# A helical minibinder against a Dabb family protein

The starting design was a 69-residue minibinder that laid two helices against its target, a Dabb family protein from a Clostridiales bacterium.

Target sequence: MVRHIVAWDFREEYSDDEQKMYGDKIKRELENLKNLIEGIVSIEVLTKAMFSSDADILLDCIFEDEEAYKVYQSHPEHQRVATYVVRPRTCNRKCFDYYMD

Starting design: NSMSLEELQTAFVKMKMEYEKVEGVAKELDAFDKRLQKADADTSEKEVEELIKDYKALLAKAKAKKANQ

Co-folded model of the target and the binder:
């Protein structure tokens, strides 16, 4: 299995209400990819960061194998969500990809 | 009779995948992508229709350019 973790911040211009609205949409759209793309073992988006968090949004996704992760990366639905839902509202993206035993 | 914004977004992702390496269209694909990134639920129906029109024109241009490469 492969684990894919991504952290982002909201862009600075957003109010608390906008961050909640966009965070809810980002969470729904990313988590729904499990219904649209084969090979996702689990997917969870965390948007209720505590004051001690260095990032606003966390994606935690597990794929069956590296091939499933490659299919996800190029999948049109993932590309749509990444490009039109996530990227316009976020910045400071950091990605952590690991093999799992 | 018209595609939704979400359907347009998916359609453009597929077009960009197919045509992004075609000489003569890369800058227009990037410019349209930036326009499409600004669209959201508050975007008017008229504005979405203009995006669809411009998408179709760009697709026709990209197909013609690819046929010559």
């Amino acid at each position: 299995m492969v684990r894919h973790i991504v952290a982002w911040d909201f862009r600075e211009e957003y109010s608390d209400d906008e961050q909640k609205m966009y965070g809810d949409k980002i969470k729904r759209e990313l988590e729904n990819l499990k219904n649209l793309i084969e090979g996702i073992v689990s997917i969870e988006v965390l948007t209720k960061a505590m004051f001690s968090s260095d990032a606003d949004i966390l994606l935690d996704c597990i794929f069956e194998d590296e091939e499933a992760y490659k299919v996800y990366q190029s999948h049109p639905e993932h590309q749509r969500v990444a490009t039109y839902v996530v990227r316009p509202r976020t910045c400071n993206r950091k990605c952590f990809d690991y093999y799992m035993d | 009779n018209s595609m939704s914004l979400e359907e347009l977004q998916t359609a453009f992702v597929k077009m960009k995948m197919e045509y992004e390496k075609v000489e003569g269209v890369a800058k227009e694909l990037d410019a349209f992508d930036k326009r499409l990134q600004k669209a959201d639920a508050d975007t008017s129906e008229k504005e979405v229709e203009e995006l669809i029109k411009d998408y179709k024109a760009l697709l026709a241009k990209a197909k013609a350019k690819k046929a010559n490469q």

On binder helix 1, Q9 packed against target R80 and Y84, V13 against target P76, Q79 and R80, and K14 against target P76. Binder E6 lay near the like-charged target E29. On helix 2, D33 hydrogen-bonded to target Y84, L36 leaned on the same tyrosine, and Q37 met both it and target T83.

All structures and outcomes here were predicted by computation, and none was measured. Mutations refer to the binder, and each mutant was built on and compared with the best design so far.

## The surface around target R80 and Y84

Q9->N + L36->Q was computed to be strongly unfavorable. Both original side chains had rested on target Y84. Asparagine shortens the reach of position 9, and glutamine puts a polar amide in place of leucine's hydrocarbon, so either could have loosened the packing. The mutant had no reliable placement on the target, leaving its own contacts unknown.

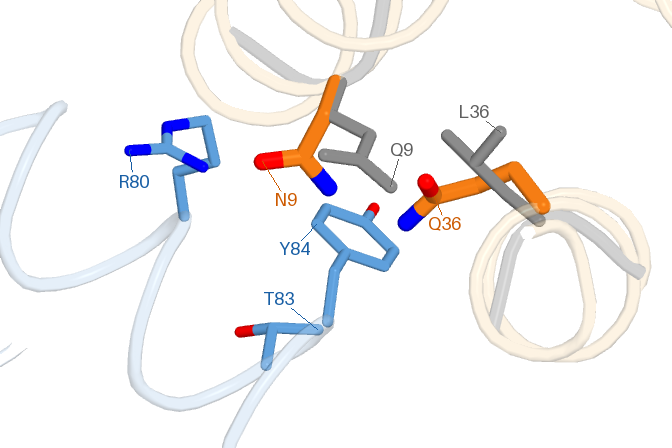
Q9->N + L36->Q overlaid on the earlier pose near target R80, T83 and Y84, with old side chains gray, new ones orange and target residues blue. These views use one predicted model apiece and draw its polar contacts as dashes; the text follows the consensus of the predictions, so the two can differ.

With L36->M + Q37->G, the modelled interface deteriorated, and again no dependable pose emerged. Methionine is hydrophobic but more flexible than leucine. Glycine removes the side chain that had met target T83 and Y84 and tends to destabilize helices, which may have added to the cost.

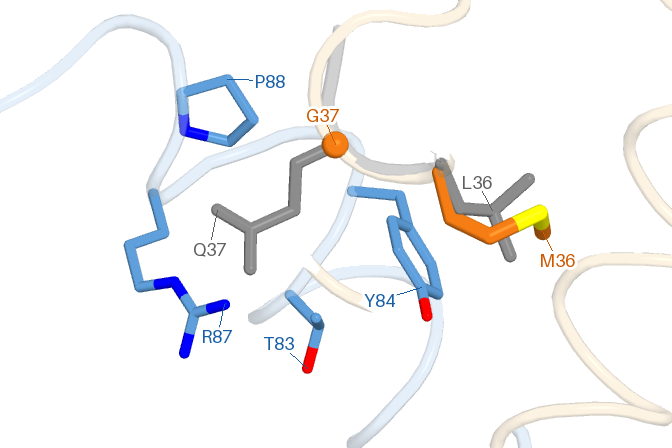
L36->M + Q37->G beside target T83, Y84, R87 and P88.

V13->K + D33->S made the modelled interface deteriorate sharply, leaving the binding position uncertain. Lysine brought a long, positive side chain to where valine had packed beside target R80, itself positive. Serine may also have been too short to keep aspartate's hydrogen bond to target Y84.

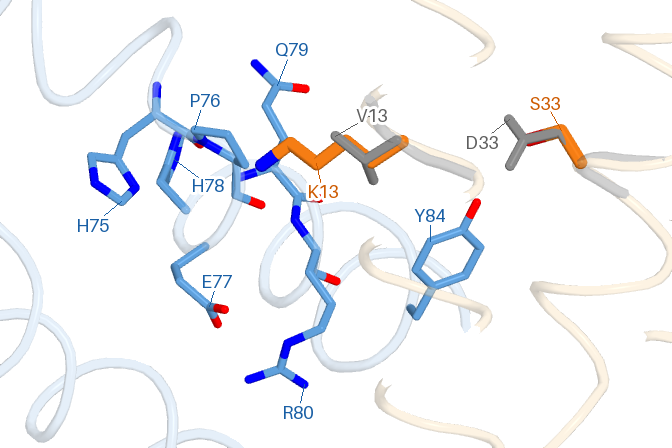
V13->K + D33->S superimposed on the earlier pose, with target P76, Q79, R80 and Y84.

E6->A + F12->R was computed to be unfavorable and could not be placed with confidence. Alanine removed the negative charge near target E29, which would ordinarily seem helpful. Binder F12 had only grazed target Y84, so the contacts explain little, though its ring may have supported the binder's own fold.

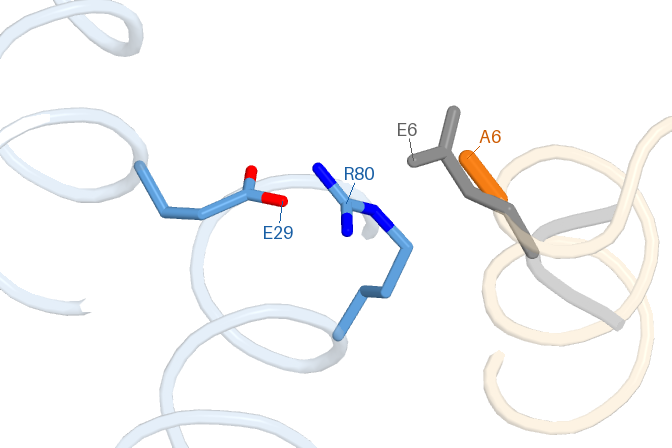
E6->A with target E29 and R80.

The modelled interface deteriorated greatly with E6->P + F12->D, and its geometry was unresolved. Proline cannot donate a backbone hydrogen bond and can distort a helix, while aspartate exchanges a large hydrophobic ring for a small charge. Either might have disturbed helix 1.

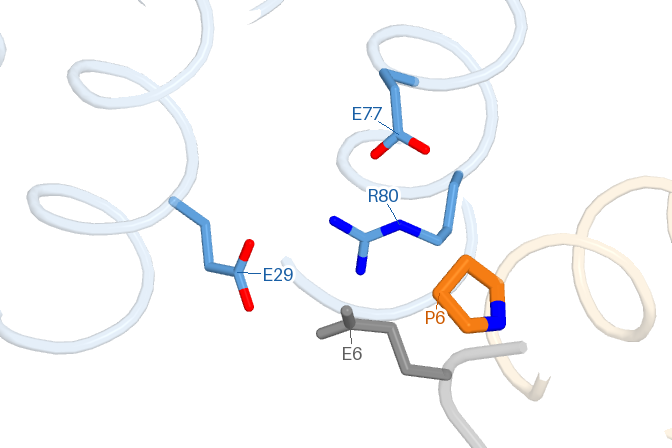
E6->P near target E29, E77 and R80.

V13->L + D33->M proved unfavorable in the computation, with no trustworthy pose. Leucine kept position 13 hydrophobic but may have been too bulky against target P76, Q79 and R80. Methionine gave up the carboxylate that had hydrogen-bonded to target Y84.

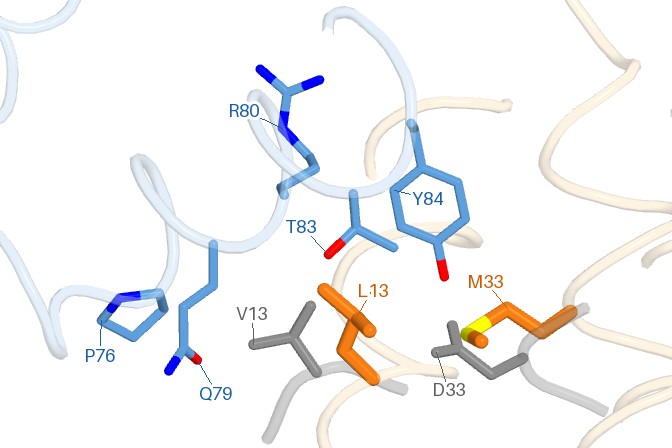
V13->L + D33->M among target P76, Q79, R80, T83 and Y84.

For E6->F + F12->D + Q37->N, the computed result was highly unfavorable and the placement unclear. The mutant put an aromatic ring near charged target E29, again lost the ring at binder position 12, and shortened the amide that had reached target T83 and Y84. Their separate effects could not be distinguished.

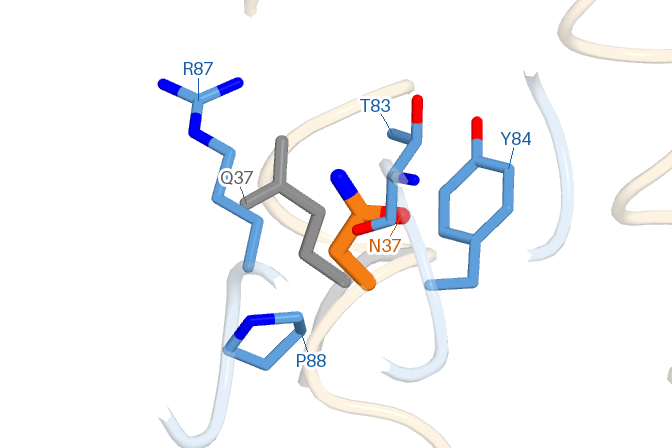
Q37->N laid onto the earlier pose beside target T83, Y84, R87 and P88.

## The helices and the region around target P76

Under Q9->Y + K14->R, the modelled interface deteriorated and had no well-defined arrangement. Tyrosine may have crowded the space glutamine had filled against target R80 and Y84. Arginine preserved lysine's charge but brought a broader tip near target P76.

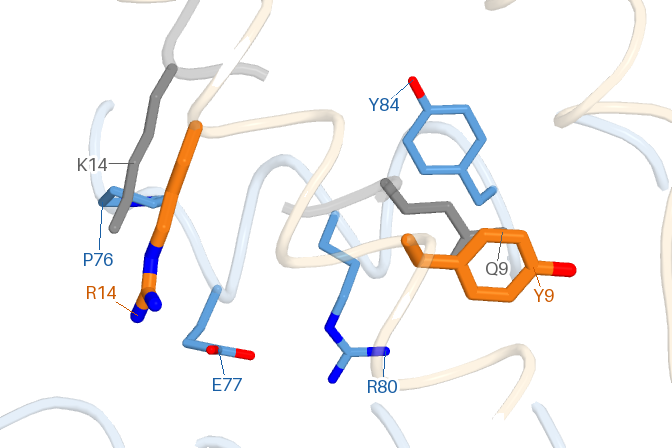
Q9->Y + K14->R with target P76, E77, R80 and Y84.

Q9->Y + K14->S was likewise computed to be unfavorable, without a credible pose. Serine lacks the long carbon chain that lysine could lay on target P76. Similar outcomes with such different residues at position 14 cast suspicion on the shared tyrosine, although it was never tried alone.

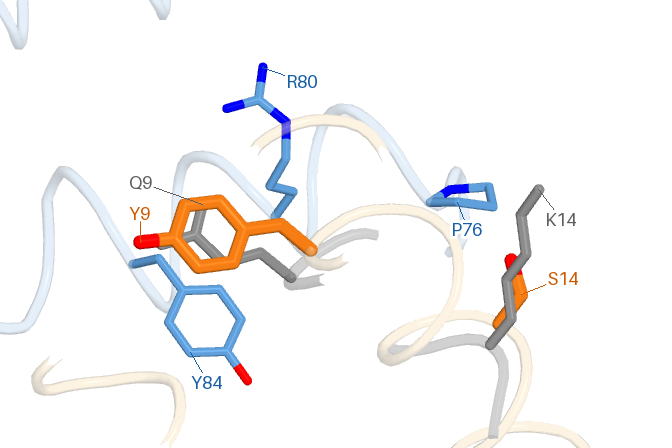
Q9->Y + K14->S with target P76, R80 and Y84.

With T10->V + A41->W, the modelled interface improved. Threonine had only brushed target E77 and R80, whereas valine, similar in shape but nonpolar, packed on R80. On helix 2, alanine had made no lasting target contact, and the much larger tryptophan reached target M21.

Elsewhere, binder Q9 gained a hydrogen bond to target R80, binder M17 packed on target P76, and binder D40 formed a salt bridge with target R89. Added hydrophobic contact on both helices plausibly seated the binder better. Both mutations were carried forward.

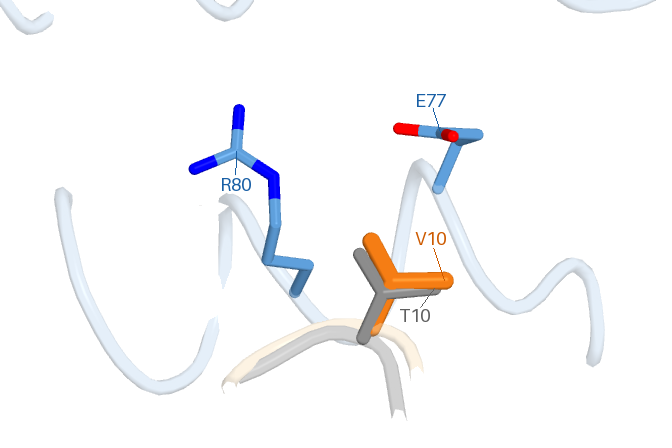
T10->V beside target E77 and R80.

V13->M + K14->Y was computed to be unfavorable against this new best design so far, and its pose was uncertain. Both original residues had packed on target P76. A longer chain at 13 and a ring at 14 may have overfilled that spot.

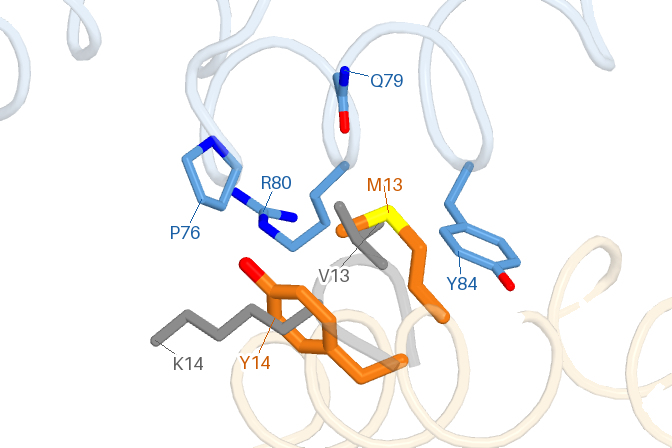
V13->M + K14->Y near target P76, Q79, R80 and Y84.

The modelled interface also deteriorated with F12->I + V13->L + K14->Y, which found no convincing placement. Position 12 stayed hydrophobic but lost its ring, while both neighbors gained bulk where they had met target P76. Shape seemed to matter here more than hydrophobicity alone.

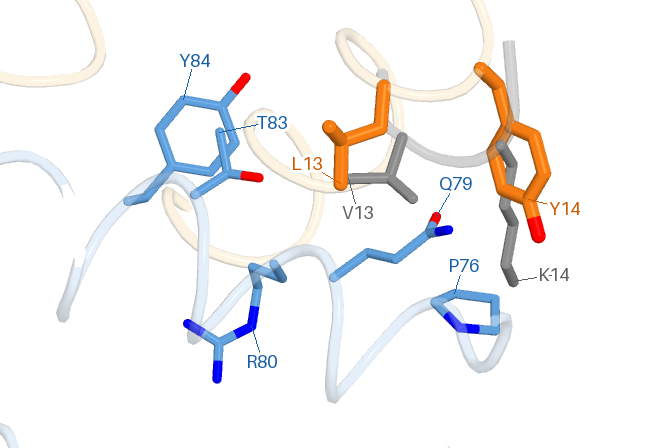
V13->L + K14->Y with target P76, Q79, R80, T83 and Y84.

Q9->L + K14->E gave a markedly unfavorable computed result, with no reliable contacts to inspect. Leucine could not reproduce glutamine's hydrogen bond to target R80. Glutamate reversed the charge beside target P76, possibly a poor match for the adjacent target E77.

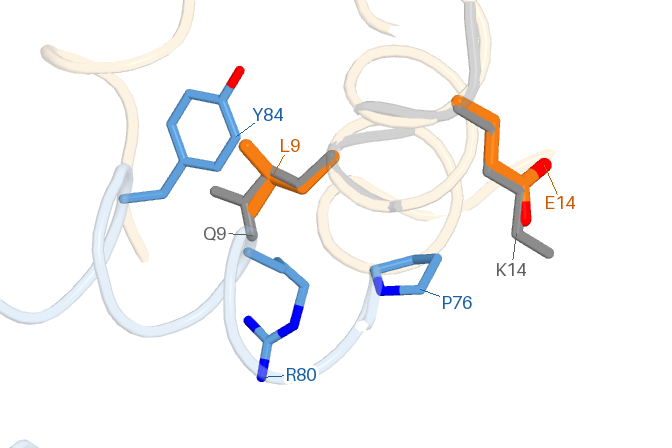
Q9->L + K14->E overlaid on the earlier pose near target P76, R80 and Y84.

M17->Q + F32->M was computed to be favorable. On helix 1, methionine had packed on target P76 and Q79, whereas glutamine hydrogen-bonded to the backbone of target S74. Its amide may have supplied a more directional anchor. Neither residue at position 32 touched the target steadily, so any effect there was probably indirect. Binder E6 now packed on target R80, and binder Q37 on target P88. Both mutations were kept.

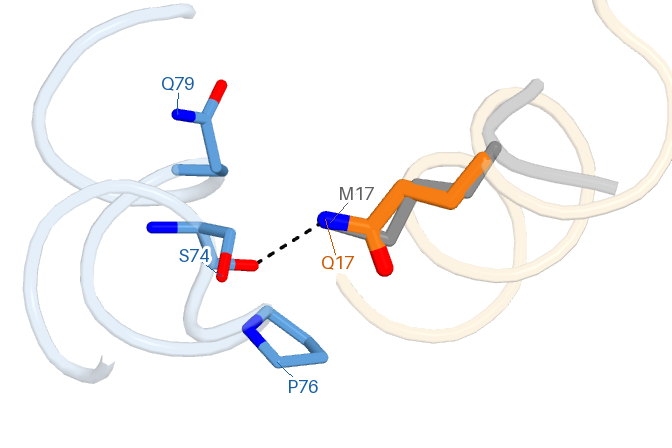
M17->Q with target S74, P76 and Q79.

## The charged residues flanking target Y84

Q9->R + V13->L caused a steep deterioration of the modelled interface and left its arrangement in doubt. Arginine replaced a hydrogen-bond partner of target R80 with a like charge, inviting repulsion. Leucine again enlarged position 13, which had packed on that same target arginine.

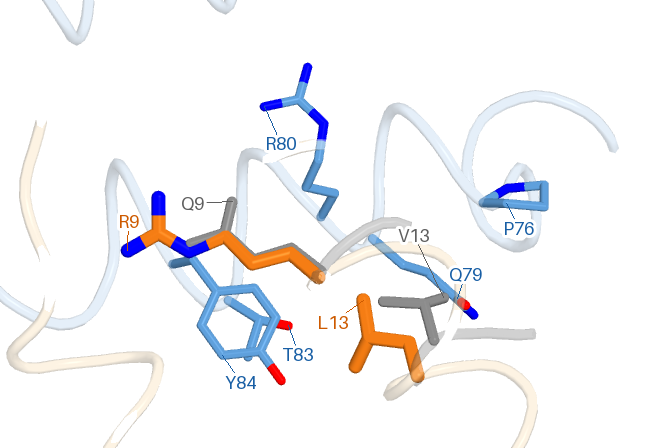
Q9->R + V13->L among target P76, Q79, R80, T83 and Y84.

The computed effect of Q9->N + A39->E was also strongly unfavorable, with no settled pose. Asparagine retained the amide but perhaps could not reach target R80. Binder A39 had only skimmed target R89, and any attraction between that arginine and the new glutamate did not rescue the mutant.

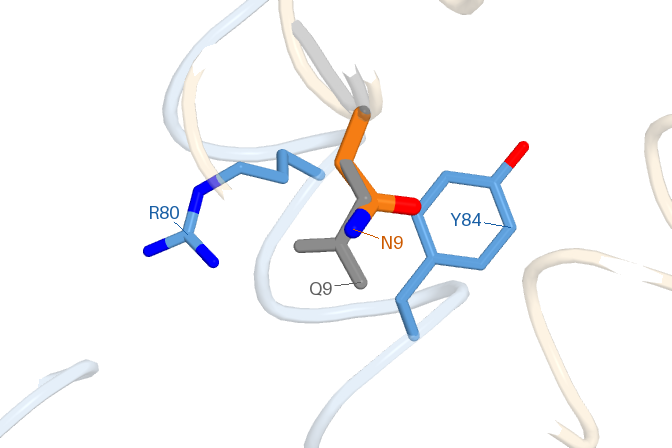
Q9->N superimposed on the earlier pose with target R80 and Y84.

With E6->S + E28->D + D40->E, the modelled interface improved greatly. Serine kept the packing on target R80, giving up glutamate's salt bridge to it but also the like-charge encounter with target E29. Binder position 28 had no steady target contact before or after.

On helix 2, D40 had paired with target R89. The longer E40 instead formed a salt bridge with target K25 and packed on target K25, Y84 and V85, although it lay near negative target E29. Binder W41 left target M21, packed on target V85 and P88, and hydrogen-bonded to the backbone of target Y84. This reseating plausibly explained much of the gain, but no mutation was isolated. All three were carried forward.

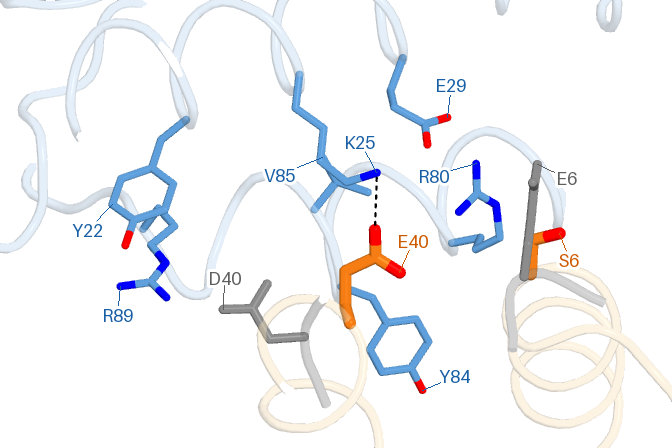
E6->S + D40->E with target Y22, K25, E29, R80, Y84, V85 and R89.

K14->F + D33->V was computed to be very unfavorable and lacked a dependable pose. Phenylalanine put a rigid ring where lysine had packed on target P76. Valine could supply neither the hydrogen bond to target Y84 nor the salt bridge that aspartate by then made with target R87, a likely source of the loss.

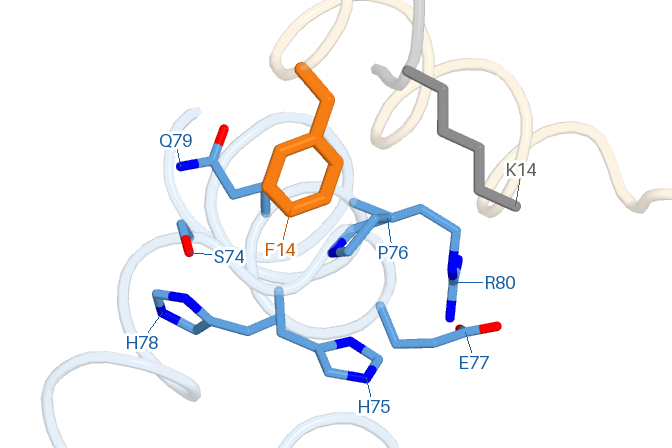
K14->F laid onto the earlier pose beside target S74 through R80.

## The interface as a whole

The best design overall carried E6->S + T10->V + M17->Q + E28->D + F32->M + D40->E + A41->W. Its modelled interface was confidently placed and greatly improved over the start.

Final design: NSMSLSELQVAFVKMKQEYEKVEGVAKDLDAMDKRLQKAEWDTSEKEVEELIKDYKALLAKAKAKKANQ

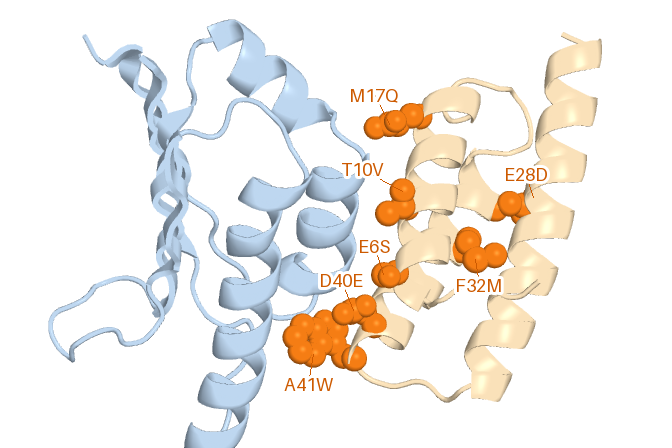
The final complex, with the target pale blue, the binder pale orange and side chains that differ from the start as orange spheres.

On helix 1, the predictions favored small S6 and nonpolar V10 against target R80, with Q9 hydrogen-bonding to that arginine and packing on target Y84. They favored compact V13 and flexible K14 on target P76, and the amide of Q17 at the target S74 backbone.

On helix 2, they favored surrounding target Y84 with hydrophobic L36, the long amide of Q37 and the carboxylate of D33, which also paired with target R87. They preferred an acid long enough to reach target K25 at position 40. Tryptophan suited position 41, where it packed among target Y22, K25, V85, P88 and R89 and hydrogen-bonded to the backbone.

Because mutations always came in groups, the cautions for individual positions are inferences. The predictions argued against changing the length or chemistry of binder Q9, enlarging V13, replacing F12 or K14, removing the acid at 33, altering L36 or shortening Q37. They favored preserving that close fit around target P76, R80 and Y84 while adding packing and hydrogen bonds at its edges.